# Nanobody variants against a DUF3601 domain-containing protein

The starting design is a nanobody (VHH) that rests its CDR2, CDR3 and part of its framework against a helix and a neighbouring strand of the target, a DUF3601 domain-containing protein.

Target sequence: MWEMITREFNGRHYHIEFLREYSTYDRHIDGAWIAILKIKRNKEIVFHYEYGKITDRMDDFDKIIYQEIVDTYNKL

Starting design: ELQLVESGGGLVQAGGSLTVSCAASGFTFSSNNFGWSRQAPGKERELVAFIMSSGNTFYEDTVKGRFTISRDNAKNTLYLQMNSLKPEDTAMYYCARISVGIPGSNYWGQGTQVTVSG

Predicted structure:
């Protein structure tokens, strides 16, 4: 299931897209349900996870958004 | 009623250390996220440290390695340990309950002044 959400934090605007599948898999985030996660800050992609392949340009405050998404959606 | 009360501010020499504290009441502390923000005269308030209910911590780049945020859920207290202080760290320091979302719903304390002399 694809999800698209936005967040505003610390004066920053985030656009987040992620794919959550119905089973766990070792190439999902933490071996759980999220297979693909993209985080854009404004118009720049700062994080892209896809079945174990990672592009990570996040600063600490971007990582707050990452952690909130994982805590909220990387479970059933 | 919600309350956030900062304490521990003061005057310190450059290179020195100081711990500021924030006592919270009127809500469930352990399930909330908190941060420390600071505001110098004529500047915008800036978040410098953030801690999640999970215990995960995050820092603004200019304080990373020098500042440590922590929480004591048993005492409903938030801390900021500041080491290697610089004159640029001089500001009013505010603790806050911080929500990540749209719109953020934040509560702020009254602040505690930290002054770093060079």
């Amino acid at each position: 299931m694809w999800e698209m959400i936005t967040r505003e934090f610390n004066g920053r605007h985030y656009h987040i897209e992620f794919l959550r599948e119905y089973s766990t898999y070792d190439r999902h985030i933490d071996g759980a349900w999220i297979a693909i996660l993209k985080i854009k800050r404004n118009k720049e992609i700062v994080f892209h996870y896809e079945y174990g392949k990672i592009t990570d340009r996040m600063d600490d405050f971007d990582k707050i958004i990452y952690q909130e998404i994982v805590d909220t959606y990387n479970k059933l | 009623e919600l309350q956030l009360v900062e304490s521990g501010g003061g005057l310190v020499q450059a290179g020195g250390s100081l711990t500021v504290s924030c006592a919270a009441s009127g809500f469930t502390f352990s399930s909330n996220n908190f941060g420390w923000s600071r505001q110098a005269p004529g500047k915008e308030r800036e978040l410098v440290a953030f801690i999640m209910s999970s215990g995960n911590t995050f820092y603004e780049d200019t304080v990373k390695g020098r500042f440590t945020i922590s929480r004591d859920n048993a005492k409903n207290t938030l801390y900021l340990q500041m080491n290697s202080l610089k004159p640029e760290d001089t500001a009013m320091y505010y603790c806050a309950r911080i929500s990540v979302g749209i719109p953020g719903s934040n509560y702020w304390g009254q602040g505690t002044q930290v002054t770093v002399s060079g």

The binder's Phe50, Met52 and Phe58 lie along the helix, while its Leu47, Phe50, Ile98 and Val100 gather around target Phe9. Binder Lys64 forms a salt bridge with target Asp60. Numbering is sequential along each chain, not by an antibody scheme. All structures and binding effects here are inferred by computation, not observed.

1. The binder with V100Q should bind far less avidly than the baseline, meaning the best design so far. Binder Val100 sits against target Phe9 and Glu68, and the candidate yields no reliable pose. Glutamine may be too long and polar for this spot.

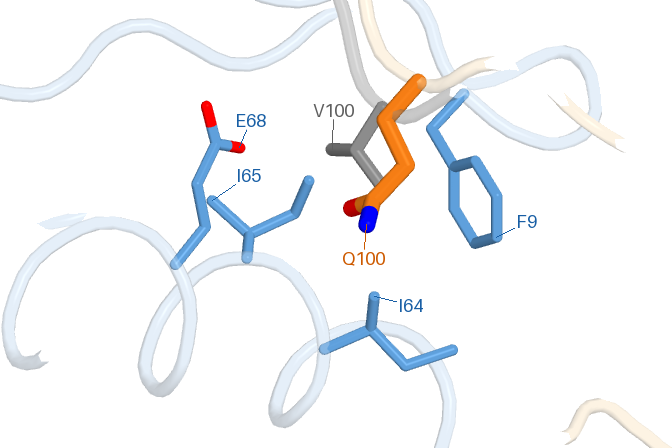
V100Q near target Phe9 and Glu68, with the old side chain gray, the new one orange and target residues blue. Each close-up shows one of several predicted models, with close polar atoms joined by dashes; the text goes by what most predictions agree on, which may be fewer bonds.

2. For F58R, the prediction is looser binding. Binder Phe58 lies on target Asp60, Lys63 and Ile64, whereas the arginine cannot be placed with confidence. A flexible, charged chain is probably a poor substitute for the flat ring.

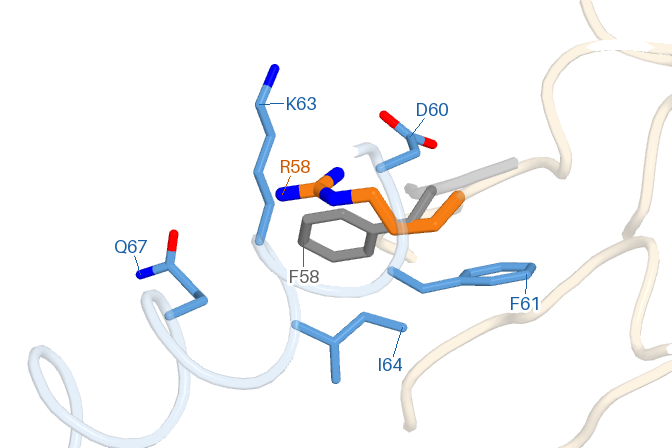
F58R beside target Asp60, Lys63 and Ile64.

3. The candidate bearing F58M, Y59T and I102L is predicted to engage the target far less tightly. In the baseline, binder Phe58 covers the helix, Tyr59 makes a backbone hydrogen bond to target Asp60, and binder Ile102 has no lasting contact. The new pose is uncertain, and no single edit can be blamed.

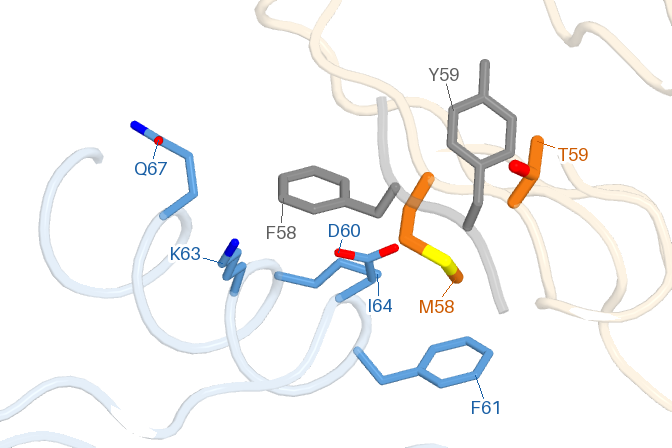
F58M and Y59T beside target Asp60, Lys63 and Ile64.

4. With F58D, the binder is expected to bind far less tightly. No dependable pose emerges. Aspartate removes the ring that covers target Ile64 and may also be repelled by target Asp60.

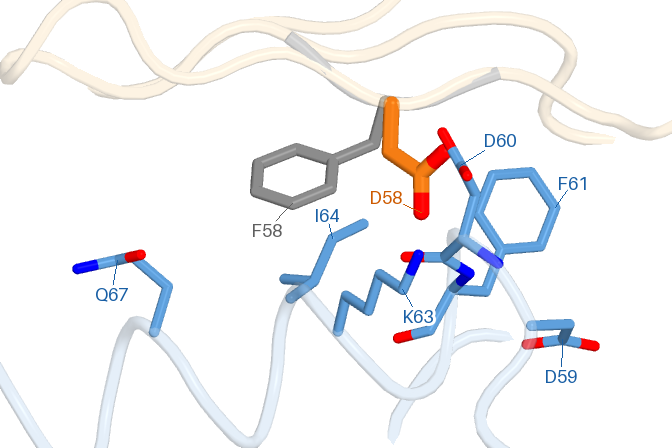
F58D, laid onto the baseline's pose, near target Asp59, Asp60 and Ile64.

5. Under G101L, the modelled interface becomes stronger. Binder Gly101 only grazes target Arg7 and Glu8. Leucine settles against target Glu68, Ile69 and Thr72, with backbone hydrogen bonds to Arg7 and Glu68. Binder Val100 also gains packing with target Arg7 and Ile65, although binder Phe50 leaves target Phe9. The added side chain plausibly anchors CDR3 between strand and helix. This candidate becomes the baseline.

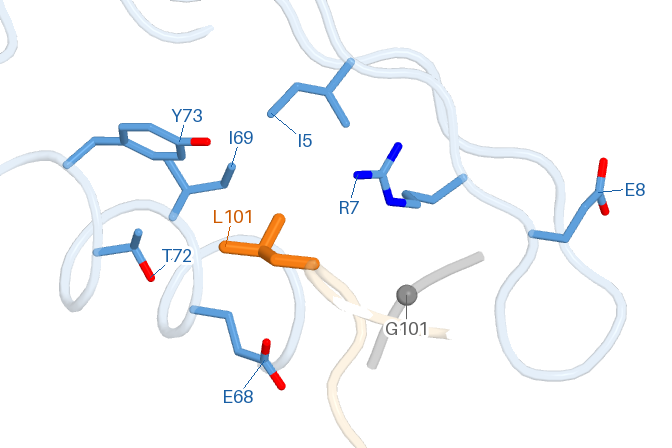
G101L among target Arg7, Glu68, Ile69 and Thr72.

6. The binder with S31A, F50Y and I102N should bind more avidly than the baseline. Binder Tyr50 keeps phenylalanine's contact with target Ile64 and adds a hydrogen bond to target Glu68. Binder positions 31 and 102 make no consistent contact before or after. The new hydroxyl is a plausible contributor, but its effect is not isolated. All three edits carry forward.

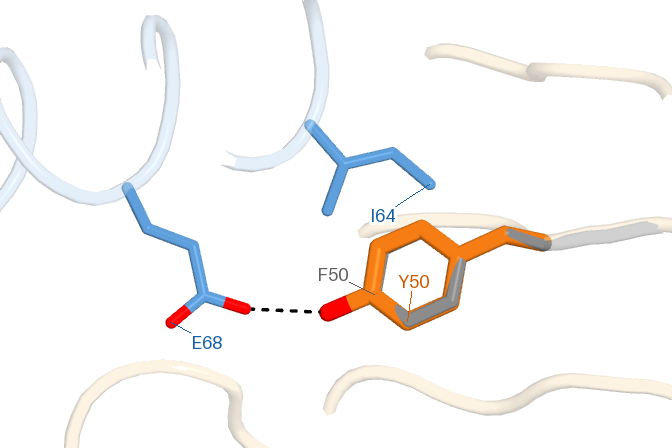
F50Y beside target Ile64 and Glu68.

7. For F58T, computed binding is looser. Threonine still meets target Asp60 and Ile64 but trades Lys63 for Phe61. Backbone hydrogen bonds from binder Leu47 to target Asn10 and from binder Tyr59 to target Asp60 disappear, suggesting that the smaller residue seats this edge less well.

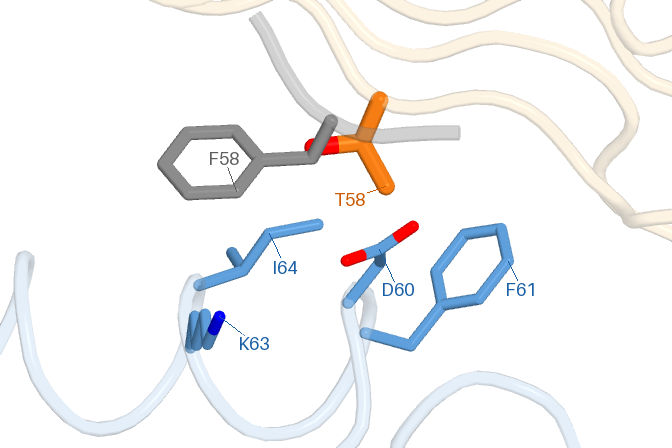
F58T beside target Asp60, Phe61, Lys63 and Ile64.

8. The candidate bearing S99R, V100M and L101I is predicted to engage the target far less tightly. Binder Arg99, like the serine, hardly reaches target Glu68, and binder Ile101 keeps leucine's contacts. Binder Met100 picks up target Ile64 but loses valine's packing and backbone hydrogen bond with target Arg7. That loss may matter, though the edits cannot be separated.

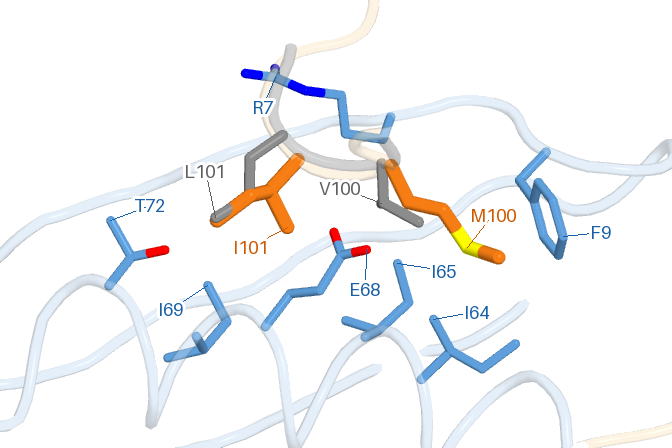
V100M and L101I among target Arg7, Phe9, Glu68 and Ile69.

9. With S99L, the binder is expected to bind less tightly. Serine's faint contact with target Glu68 goes, and leucine finds no steady partner. Binder Asn33 gains a hydrogen bond to target Glu68, but binder Val100 loses its hold on target Arg7 and Ile65. Position 99 may therefore act by shaping the binder's loop.

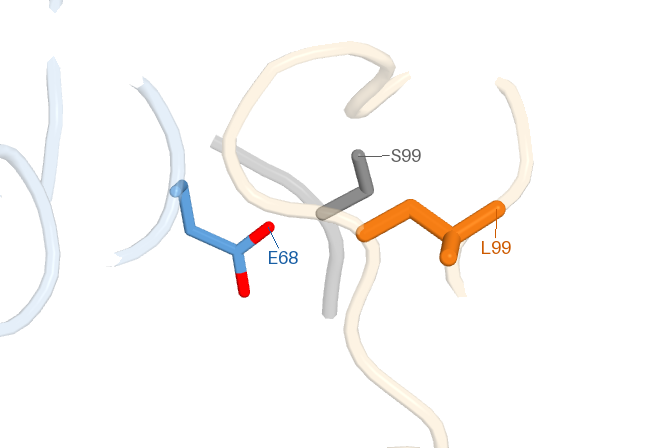
S99L near target Glu68.

10. Under N33R, the modelled interface becomes weaker. Binder Asn33 only brushes target Glu68, while arginine forms salt bridges with target Glu68 and Asp71. However, that glutamate loses its hydrogen bond from binder Tyr50 and its packing with binder Val100. The new charge pairs seem not to repay what they displace.

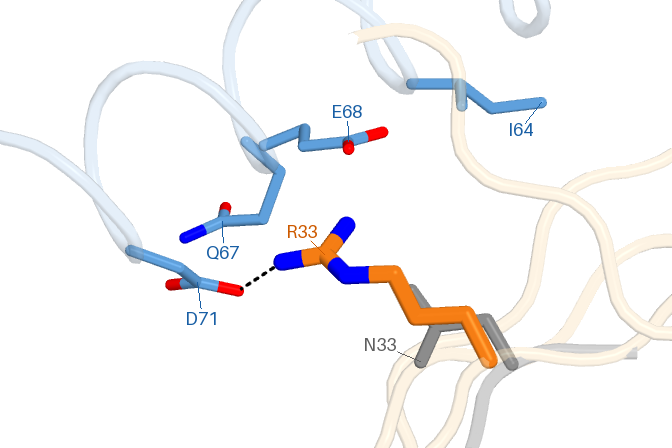
N33R near target Ile64, Gln67, Glu68 and Asp71.

11. The candidate bearing I98L is predicted to engage the target more tightly. Binder Ile98 has only marginal contact with target Phe9 and Glu68, and leucine merely skims Glu68, so the contacts do not explain the gain. The edit joins the baseline.

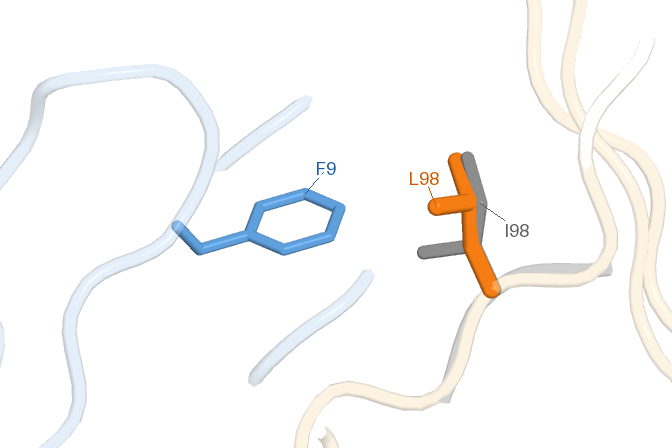
I98L near target Phe9.

12. The binder with L101F should bind less avidly than the baseline. The ring keeps leucine's packing partners and adds target Arg7 and Tyr73, but this position's backbone hydrogen bonds to target Arg7 and Glu68 vanish. So does the one from binder Val100 to target Glu68. The extra bulk probably shifts the loop's backbone.

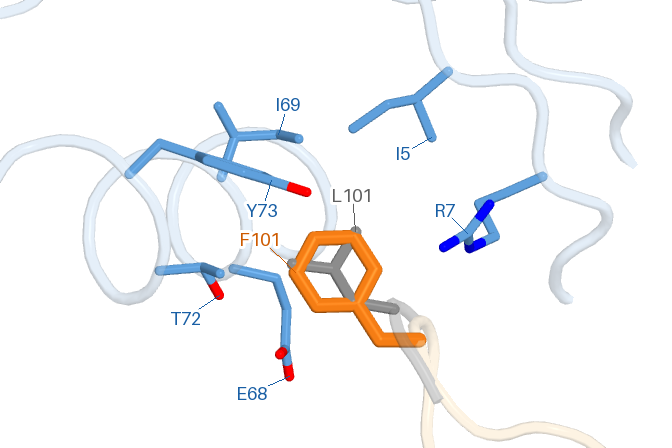
L101F among target Arg7, Glu68, Ile69, Thr72 and Tyr73.

13. For N33R, now on the baseline carrying I98L, the prediction is again looser binding. Salt bridges to target Glu68 and Asp71 replace asparagine's glancing contact, and binder Tyr50 again loses its hydrogen bond to target Glu68. The repeat supports the idea that arginine and tyrosine compete for this carboxylate.

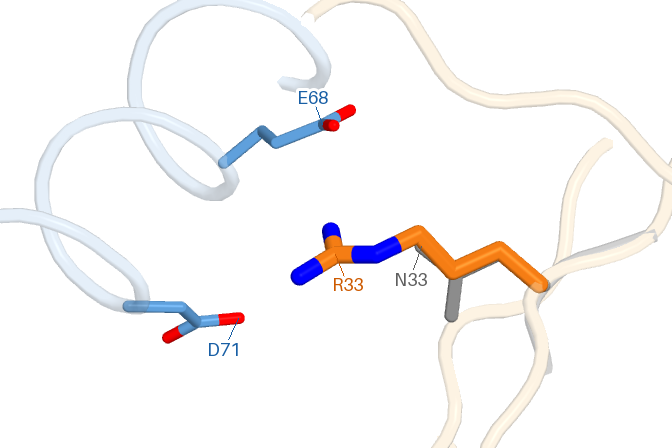
N33R beside target Glu68 and Asp71.

14. With V100W, the binder is expected to bind far less tightly. Tryptophan reaches beyond valine's partners to target Ile5, Ile16 and Ile69, yet gives up the backbone hydrogen bonds to target Arg7 and Glu68. Broader hydrophobic contact apparently cannot make up for a poorly seated backbone.

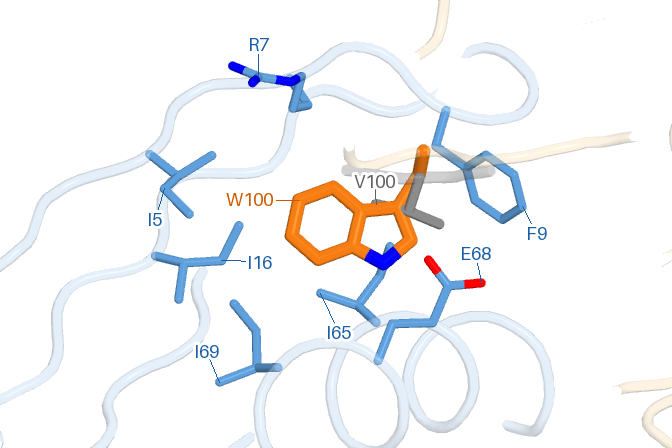
V100W among target Ile5, Arg7, Phe9, Ile16 and Glu68.

15. Under F58W, the modelled interface becomes much weaker. Tryptophan exchanges target Lys63 for Phe61, as threonine does. Binder Leu47 loses its packing with target Phe9 and its backbone bond to target Asn10, and binder Tyr50 loses its bond to target Glu68. Despite some new CDR3 contacts, the larger ring seems to unsettle its neighbours.

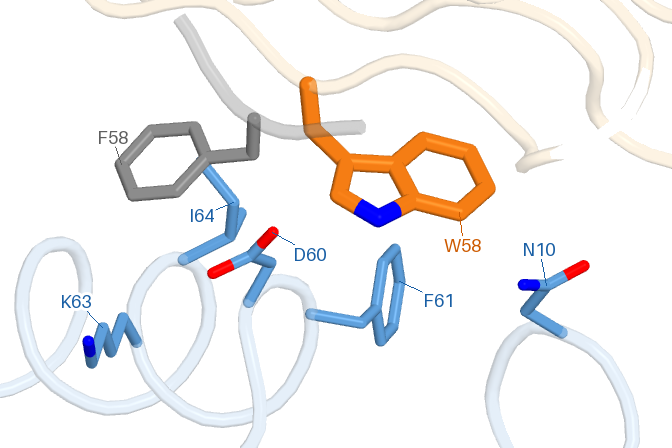
F58W near target Asn10, Asp60, Phe61, Lys63 and Ile64.

16. The binder with S99D should bind less avidly than the baseline. Aspartate lacks even serine's light touch on target Glu68, and binder Val100 lets go of target Arg7 and Ile65. Leucine causes the same losses, which points to loop geometry more than charge.

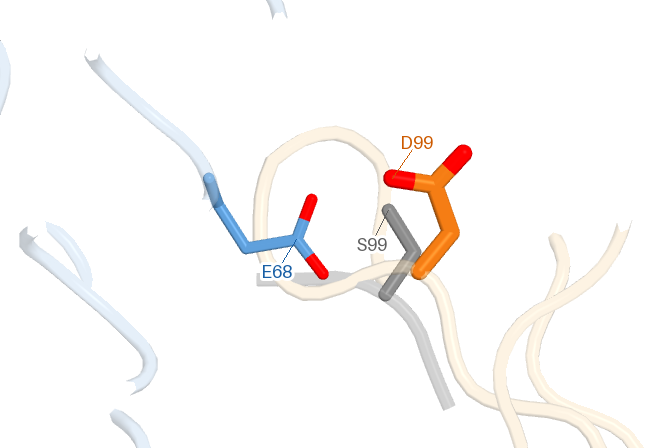
S99D near target Glu68.

17. For V100H, computed binding is far looser. Histidine stays against target Phe9 and Glu68 and adds Ile64, but loses valine's packing with Arg7 and Ile65 and its backbone hydrogen bonds. Hydrogen bonds also break at binder Leu47, Tyr50 and Leu101. Like the other replacements here, histidine is larger than valine and probably fits poorly.

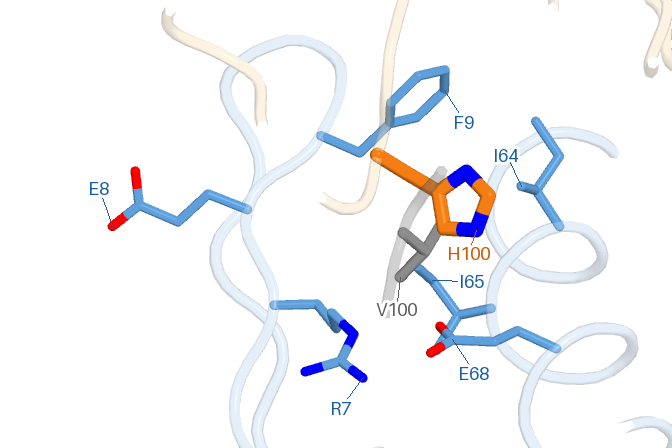
V100H among target Arg7, Phe9, Ile64, Ile65 and Glu68.

The best design overall is candidate 11, which carries S31A, F50Y, I98L, G101L and I102N. It is predicted to bind far better than the start, and its interface is modelled with confidence.

Final design: ELQLVESGGGLVQAGGSLTVSCAASGFTFSANNFGWSRQAPGKERELVAYIMSSGNTFYEDTVKGRFTISRDNAKNTLYLQMNSLKPEDTAMYYCARLSVLNPGSNYWGQGTQVTVSG

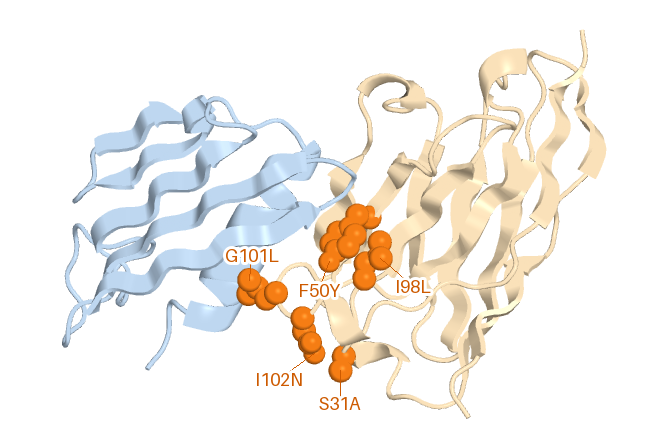
The final complex, with the target pale blue, the binder pale orange and side chains that differ from the start as orange spheres.

The predictions favor a binder whose CDR3 backbone hydrogen-bonds to target Arg7 and Glu68, with a compact valine at binder position 100 against target Phe9 and Ile65, and a leucine at 101 against target Ile69 and Thr72. Binder Leu98 and Ser99 are preferred despite scant contact. In CDR2, phenylalanine at 58 outranks every replacement tried, and the favored design has a tyrosine at 50 that covers target Ile64 and bonds to target Glu68. Binder Leu47, Met52 and Lys64 add packing and a salt bridge, though alternatives there are untested. The predictions argue against larger residues at binder positions 99 and 100, phenylalanine at 101 and arginine at 33, and more broadly against gaining contacts at the expense of the existing hydrogen bonds.